Engineer: This site on the methyltransferase type 11 domain-containing protein from Streptomyces mixes greasy side chains, charged ones and strand backbone that needs hydrogen-bond partners. How can a 93-residue minibinder satisfy them together?

The target is: MLFSEVIEHLVDPDAALDEIRRILRPGGHLMLSTPNLAAWYNRALLLAGVQPVFSEVSLRGIHGRPGREVVGHLRLYTARALREFVAASGFTVVTLEGAPFHGVPRPLRPLDRLACARPQLASILLLHARRT

The starting binder is: QRFYRLELNDPRVRERLERLFRRFDADHFAAVFNFEDDDGRVVDILFVAERNDGGELDPHVFVADDDDVSADDVERALDENEELFERFARILQ

Predicted complex (target, then binder):
Amino acid sequence: MLFSEVIEHLVDPDAALDEIRRILRPGGHLMLSTPNLAAWYNRALLLAGVQPVFSEVSLRGIHGRPGREVVGHLRLYTARALREFVAASGFTVVTLEGAPFHGVPRPLRPLDRLACARPQLASILLLHARRT
Amino acid sequence: QRFYRLELNDPRVRERLERLFRRFDADHFAAVFNFEDDDGRVVDILFVAERNDGGELDPHVFVADDDDVSADDVERALDENEELFERFARILQ
């Protein structure tokens, strides 16, 4: 269930983006993905007082929602927060797209795919930026 | 947090990265991934590619943590993230 994503696990994401910027040439492309805190189901879960998917309160187990696997996400991002953070770190955001999440129960996957039309609702955020 | 260049002398991994990134229509890019090592620790990997003087993509791998990362670990990360790479390639088109 791991998403191939770094930024939500970083202790110091500002320093990490600084290092990525130093490695890239001006005009270089940054590609990243991260789970969406504000995914369509997380909005419903929060209204019900249930712990959002992708968020964790323990390194040893899942509490406040169904599930068993802990991934160790340190920070979660909404579409707006991710866009603003990357832009503030010396990049120009070119696109932000939604992607589905394979962990969504099969009956709900059509809804998850539909949500990808609006990145604000998608399970996964895919960001493309260029180094300034 | 620092990214440290990983010395990849294994031509298998290099060839795979070159094939994968050949789809990208870009001169220089970075993509970030994670994987779980044998101890269950999440390790962060940065893939950087830039076009060299001969017009070929020259891939590099960096690791965010100072852990030992093997060529097999890199291949697992690529296997687990193949669909994500395909989505990124489409975005860059």

Analyst: The starting design pairs its second strand with a target strand and rests its second helix against neighbouring side chains. Every structure and outcome here is computed by comparing modelled interfaces, and none is measured.

Engineer: Binder Gln1 only grazes target Leu10, Ala15, Ala16 and Glu19. Is p.Gln1Leu a gain, a loss or neutral for binding?

Analyst: A predicted gain, making it the current lead. Leu1 settles against target Ala15 and Ala16, whose small nonpolar side chains probably suit leucine better than an amide. Binder Phe3 also gains a backbone hydrogen bond with target Glu19.

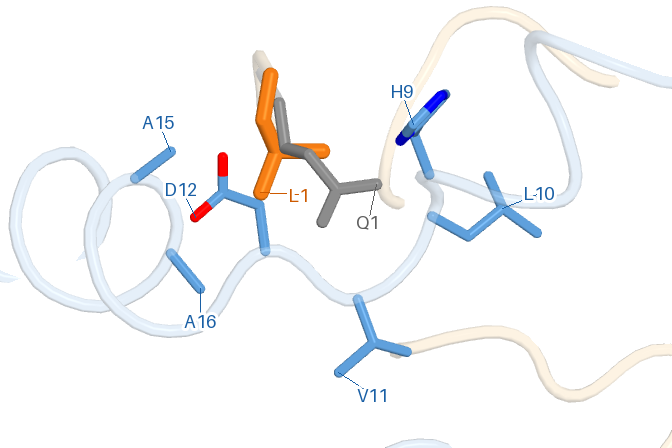
The p.Gln1Leu site near target Ala15 and Ala16, with the old side chain gray, the new one orange and target residues blue. Here and below, any dashes link polar atoms that lie close in one sampled model; the text follows the consensus of the predictions, so the two can differ.

Engineer: Binder Ile91 lies against target Met31, Glu97, Leu126 and His128. Would p.Ile91Met disrupt binding?

Analyst: No, it enhances predicted binding and is carried forward. Met91 keeps those neighbours and adds target Leu127, perhaps because an unbranched, flexible chain reaches farther.

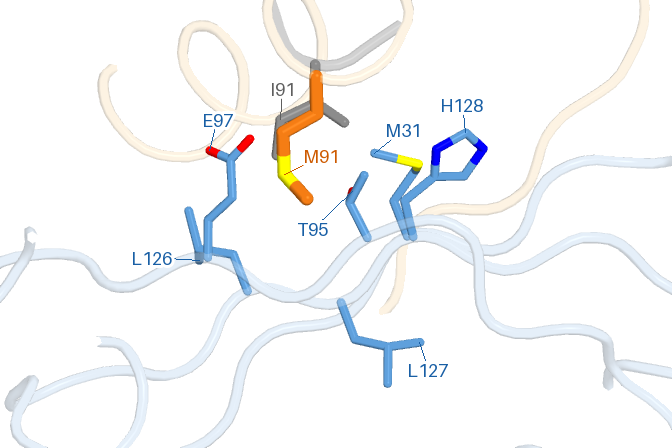
The p.Ile91Met site with target Met31, Glu97, Leu126, Leu127 and His128.

Engineer: Binder Val32 pairs its backbone with target Met31 and touches target Leu32. True or false: p.Val32Asn weakens binding.

Analyst: True, it is predicted to become far weaker. The binder adopts a different pose, with Asn32 hydrogen-bonding to target Ser4 and His9. Losing a strand-favouring valine may loosen the pairing in this particular design.

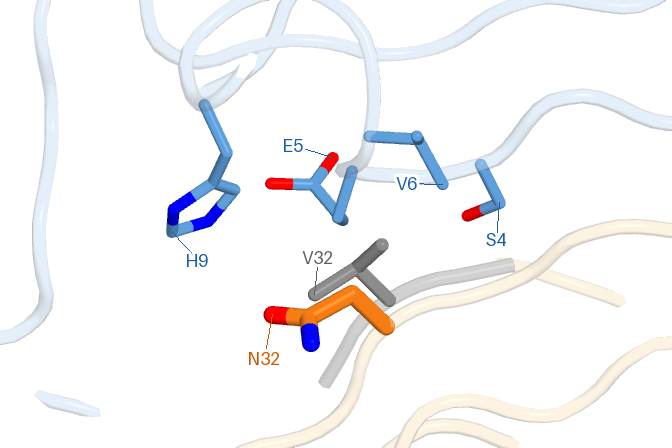
The p.Val32Asn site near target Ser4 and His9, with the earlier binder overlaid on the mutant's pose.

Engineer: Binder Leu84, in the second helix, rests on target Ser33. What is the expected effect of p.Leu84His?

Analyst: It is expected to diminish binding, so Leu84 stays. His84 meets target Leu126 instead, an exchange that does not clearly explain the loss.

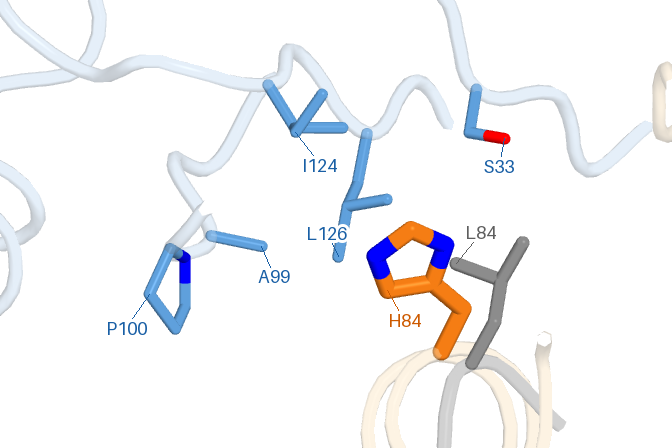
The p.Leu84His site with target Ser33 and Leu126.

Engineer: Binder His28 touches target Leu24, Arg25 and Gly28, and hydrogen-bonds to the backbone of target Arg25 and His29. Binder Ala31 brushes target Met31, while binder Arg23 and Ser70 have no lasting contact. Would p.Arg23Pro, p.His28Asn, p.Ala31Val and p.Ser70Thr together help or hurt?

Analyst: They are predicted to help, and all join the current lead. Asn28 retains both hydrogen bonds, Val31 leans on target Met31, and binder Val32 adds backbone pairing with target Ser33. Pro23 and Thr70 stay off the interface. Firmer strand pairing is plausible, but no single substitution can take the credit.

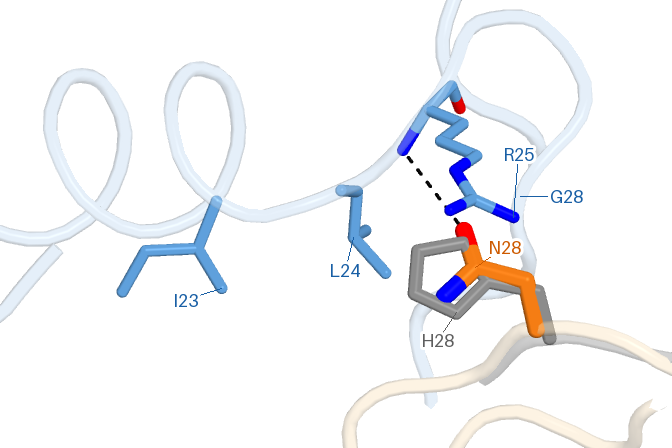
The p.His28Asn site with target Leu24, Arg25 and Gly28.

Engineer: Binder Val32 now pairs with target Met31 and Ser33, still touching target Leu32. Explain what p.Val32Asn does here.

Analyst: It leaves predicted binding about unchanged and is not kept. The pose shifts and the Leu32 contact goes, but both pairings survive. The more extensively paired strand may now tolerate asparagine.

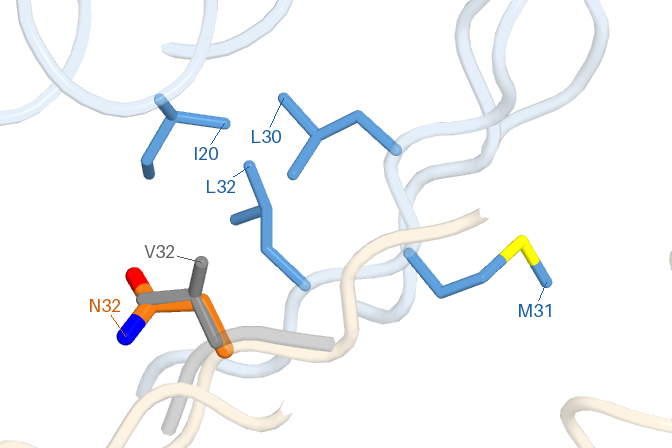
The p.Val32Asn site with target Ile20, Met31 and Leu32.

Engineer: Binder Arg2 forms a salt bridge with target Glu19, near target Arg22. Binder Asn28 bonds to the backbone of target Arg25 and His29. How would you label p.Arg2Glu with p.Asn28Leu?

Analyst: A large predicted loss, with no reliable placement of the binder. Glutamate could repel target Glu19, and leucine's side chain cannot hydrogen-bond. Either or both could be responsible.

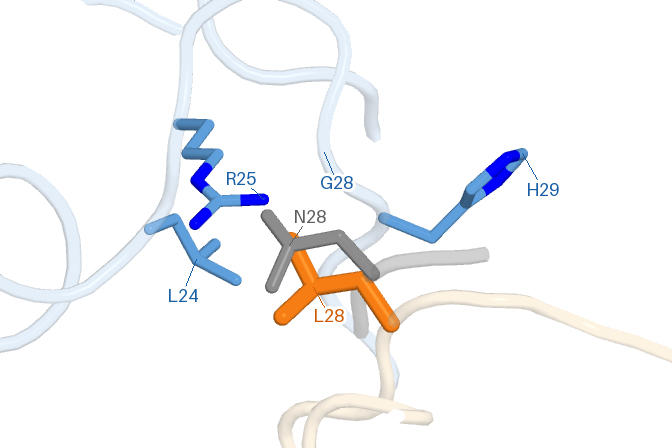
The p.Asn28Leu site overlaid on the earlier pose, with target Leu24, Arg25, Gly28 and His29.

Engineer: Binder Leu84 still sits against target Ser33. Would p.Leu84His disrupt binding in the current lead?

Analyst: No, predicted binding looks undisturbed, though Leu84 is retained. His84 again meets target Leu126, in a shifted pose. Its earlier cost apparently depends on the rest of the binder.

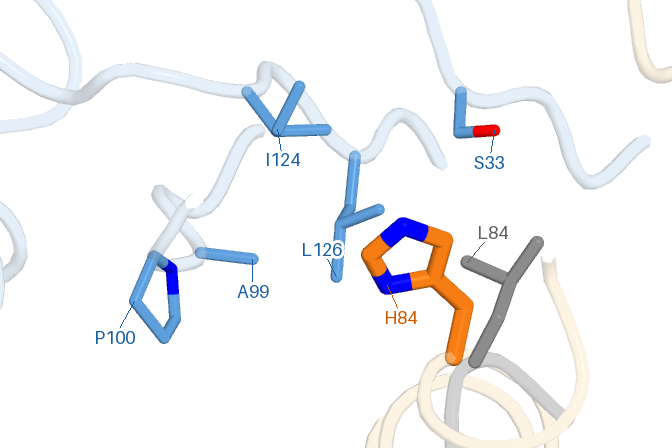
The p.Leu84His site with target Ser33, Ala99 and Leu126.

Engineer: Binder Val43, in the third strand, has no consistent target contact. True or false: p.Val43Ile weakens binding.

Analyst: False; predicted binding barely moves, and the current lead stands. Although the pose shifts, Ile43 finds no partner either, so its extra carbon presumably adds nothing.

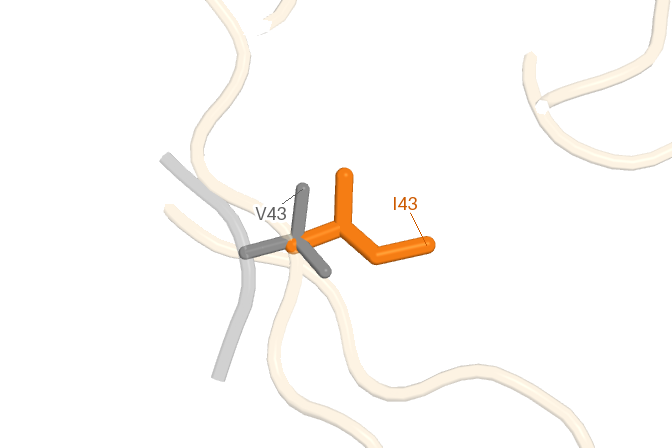
The p.Val43Ile site, with no target residue near enough to draw.

Engineer: Binder Glu36 skims target Val70, and binder Leu46 touches target Ile20. Binder Arg87 lies on target Ala99 and Leu126, and binder Phe88 on target Met31, Leu32 and Leu126. What should I expect from p.Glu36Asp, p.Leu46Phe, p.Arg87Asn and p.Phe88Val together?

Analyst: They are expected to diminish binding greatly, and no trustworthy pose emerges. Shortening both helix residues could uncover the nonpolar patch around target Leu126, while Phe46 might crowd target Ile20. These effects cannot be separated.

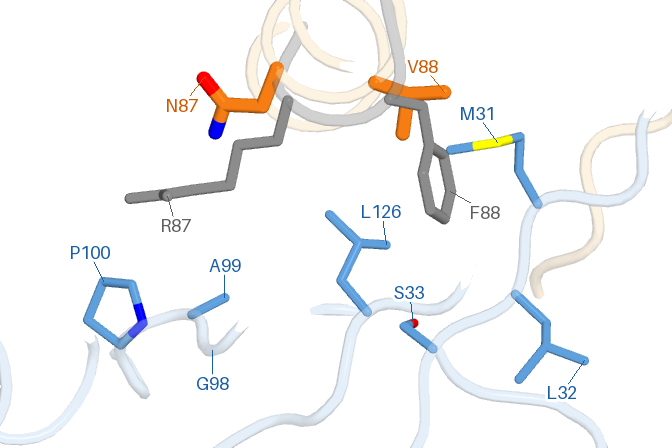
The p.Phe88Val and p.Arg87Asn sites with target Met31, Leu32, Ala99 and Leu126.

Engineer: Binder Arg2 still has its salt bridge to target Glu19. Would p.Arg2His help or hurt?

Analyst: Neither, really, in the prediction, so Arg2 stays. His2 holds no persistent contact. The bridge appears dispensable, perhaps because repulsion from target Arg22 offsets it.

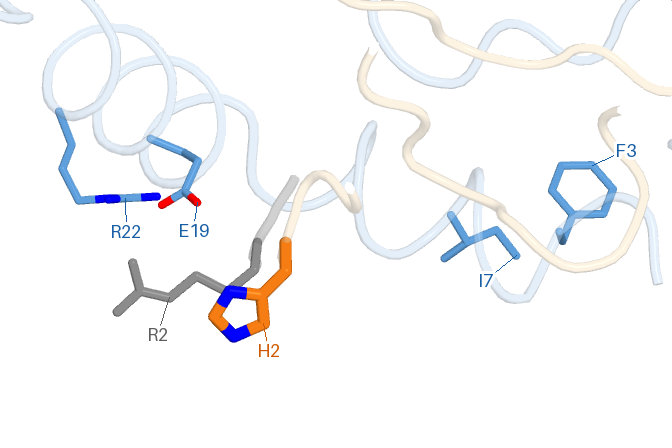
The p.Arg2His site with target Glu19 and Arg22.

Engineer: Binder Phe3 contacts target Ala16, Glu19 and Ile20, and binder Tyr4 grazes target Leu2. Binder Ala30 touches target Leu24 and pairs with target His29 and Met31, while binder Leu84 meets target Ser33. Explain what p.Phe3Lys, p.Tyr4Glu, p.Ala30Ser and p.Leu84Val do together.

Analyst: They leave modelled binding about level and are not adopted. Ser30 preserves alanine's contacts, Lys3 moves to target Glu8, and Glu4 and Val84 make only glancing contact. In the shifted pose, new packing by binder Leu46, Val48 and Phe62 may compensate.

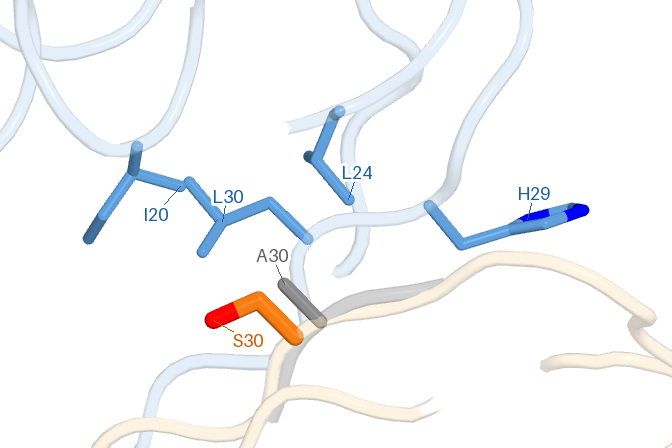
The p.Ala30Ser site with target Leu24 and His29.

Engineer: Binder Phe29 lies against target His29. Is p.Phe29His a gain, a loss or neutral?

Analyst: Neutral in the prediction, so Phe29 remains. As the pose shifts, the new histidine touches target Leu24 and pairs with the target His29 backbone. Binder Phe3 gains backbone hydrogen bonds while binder Asn28 loses its bond to target Arg25, so the changes may cancel.

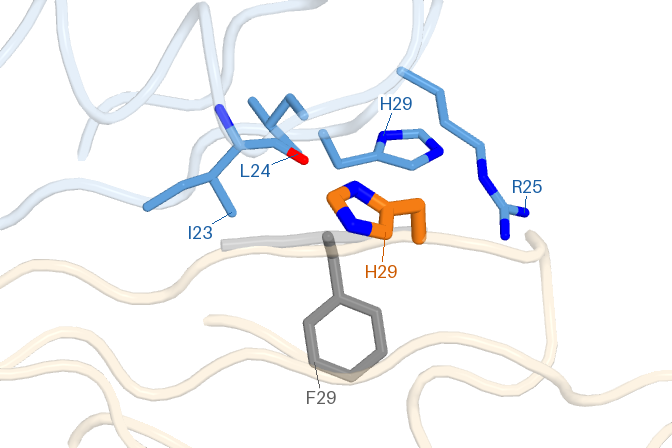
The p.Phe29His site with target Leu24 and His29.

Engineer: Binder Glu50, in the third strand, forms a salt bridge with target Arg25. Would p.Glu50Arg disrupt binding?

Analyst: Yes, predicted binding is severely disrupted. Arg50 hydrogen-bonds to the target Ile23 backbone but puts a positive charge beside target Arg25, and the pose shifts. Trading attraction for repulsion is the likely cause.

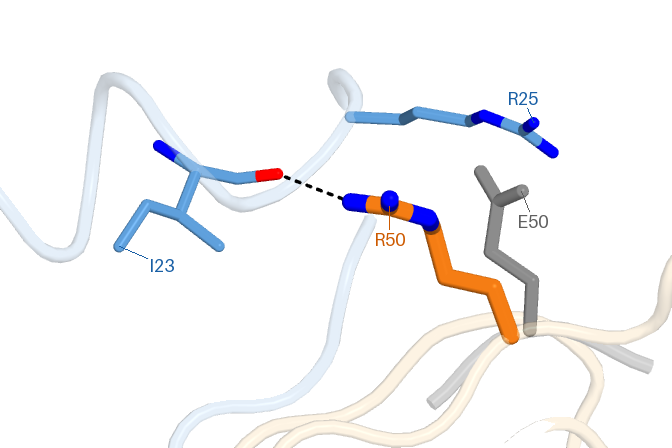
The p.Glu50Arg site with target Ile23 and Arg25.

Engineer: Binder Leu1, Val31 and Val48 touch target Ala16, Met31 and Ile23 respectively, and binder Glu50 bridges to target Arg25. True or false: combining p.Leu1Tyr, p.Val31Met, p.Val48Met and p.Glu50Asp weakens binding.

Analyst: False; predicted binding hardly changes, and the current lead holds. The pose shifts, but Tyr1 covers target Leu10, Ala15 and Ala16, both methionines keep the valines' partners, and Asp50 keeps the bridge. Preserving each position's chemistry probably suffices.

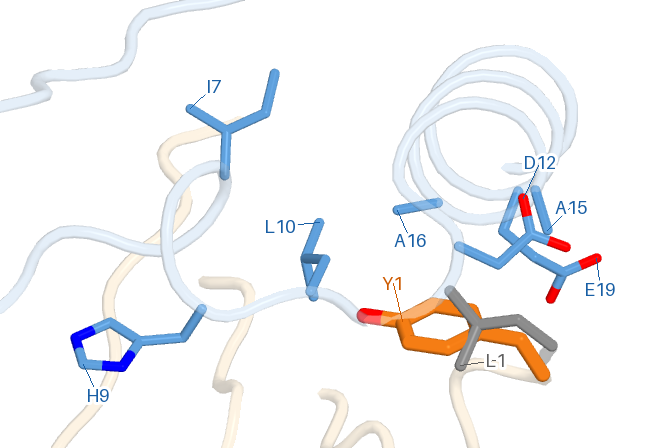
The p.Leu1Tyr site with target Leu10, Ala15 and Ala16.

Engineer: Binder Tyr4 brushes target Leu2, and binder Leu92 nestles against target His29, Met31 and His128. What is the expected effect of p.Tyr4Glu with p.Leu92Phe?

Analyst: They are expected to diminish binding and are dropped. Glu4 has no stable contact, Phe92 loses target Met31, and the shifted pose breaks binder Val32's pairing with target Ser33. The rigid ring may fit poorly, as Glu4 also appears in a neutral mutant, but neither substitution is isolated.

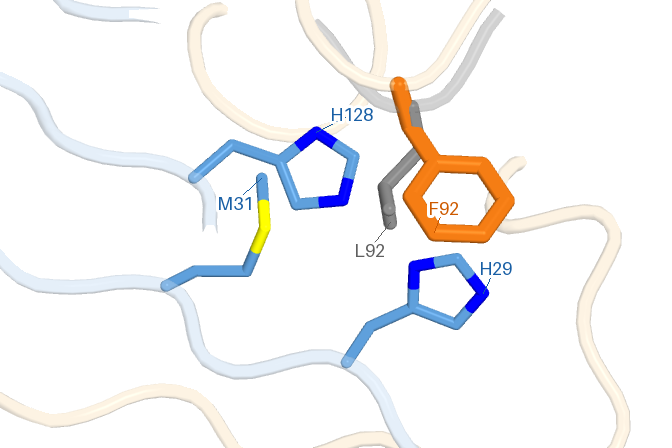
The p.Leu92Phe site with target His29, Met31 and His128.

Engineer: Binder Val32 pairs with target Met31 and Ser33 and touches target Leu32, while binder Asp37 has no regular contact. Would p.Val32Asn with p.Asp37Leu help or hurt?

Analyst: They are predicted to help, giving a new current lead. Asn32 keeps both pairings and touches target Ile20, and the shifted pose brings binder Leu1 onto target Glu19 and Ile23. Since Asn32 alone is neutral in the same background, the gain seems to need Leu37. That residue makes no steady contact, so its role is unexplained.

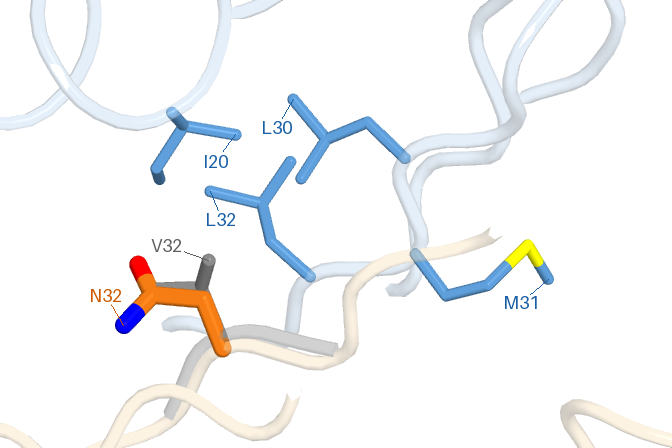
The p.Val32Asn site with target Ile20, Met31 and Leu32.

Engineer: Binder Ala26, in a loop, touches target His29. Explain what p.Ala26Tyr does.

Analyst: It sharply impairs predicted binding, so Ala26 stays. Tyr26 still touches target His29, but the pose shifts, and binder Leu1, Arg2 and Tyr4 lose contacts with target Ile23, Glu19 and Ala16 respectively. The bulky ring may push the binder out of position.

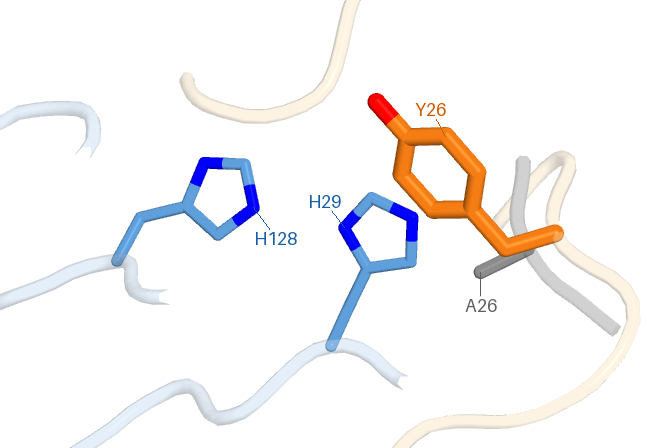
The p.Ala26Tyr site with target His29 and His128.

Engineer: Which design comes out best overall?

Analyst: The one carrying p.Gln1Leu, p.Arg23Pro, p.His28Asn, p.Ala31Val, p.Val32Asn, p.Asp37Leu, p.Ser70Thr and p.Ile91Met. It is predicted to bind far better than the start, with a confidently modelled interface.

Its sequence is: LRFYRLELNDPRVRERLERLFRPFDADNFAVNFNFELDDGRVVDILFVAERNDGGELDPHVFVADDDDVTADDVERALDENEELFERFARMLQ

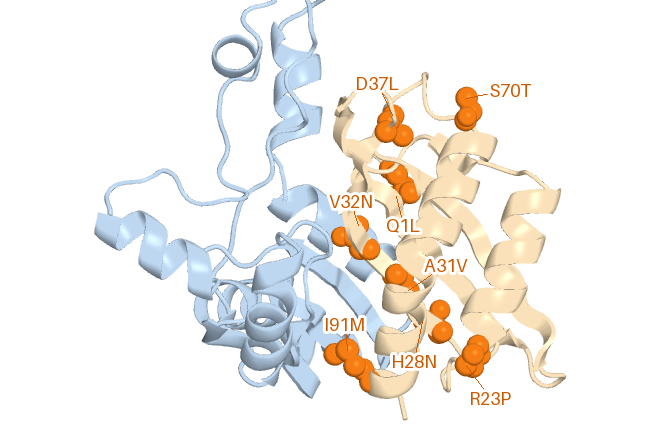
The whole final complex, with the target pale blue, the binder pale orange and side chains that differ from the start as orange spheres.

Engineer: So what does this target want from a binder?

Analyst: The predictions favor a strand, binder positions 28 to 32, paired with the backbone of target His29, Met31 and Ser33. The best design has a hydrogen-bonding side chain at 28, a small one at 30 and a nonpolar one at 31. Asparagine at 32 suits only some backgrounds.

Alongside it, they favor long or nonpolar helix side chains, binder Arg87, Phe88, Met91 and Leu92, over the patch around target Met31, Leu126 and His128. They also favor a hydrophobic residue at binder position 1 against the target helix, and an acid at 50 facing target Arg25.

The clearest things to avoid are a positive charge at binder position 50 and a bulky ring at 26. Shortening 87 and 88, or placing leucine at 28 or phenylalanine at 92, also looks risky, though that evidence comes only from combined substitutions.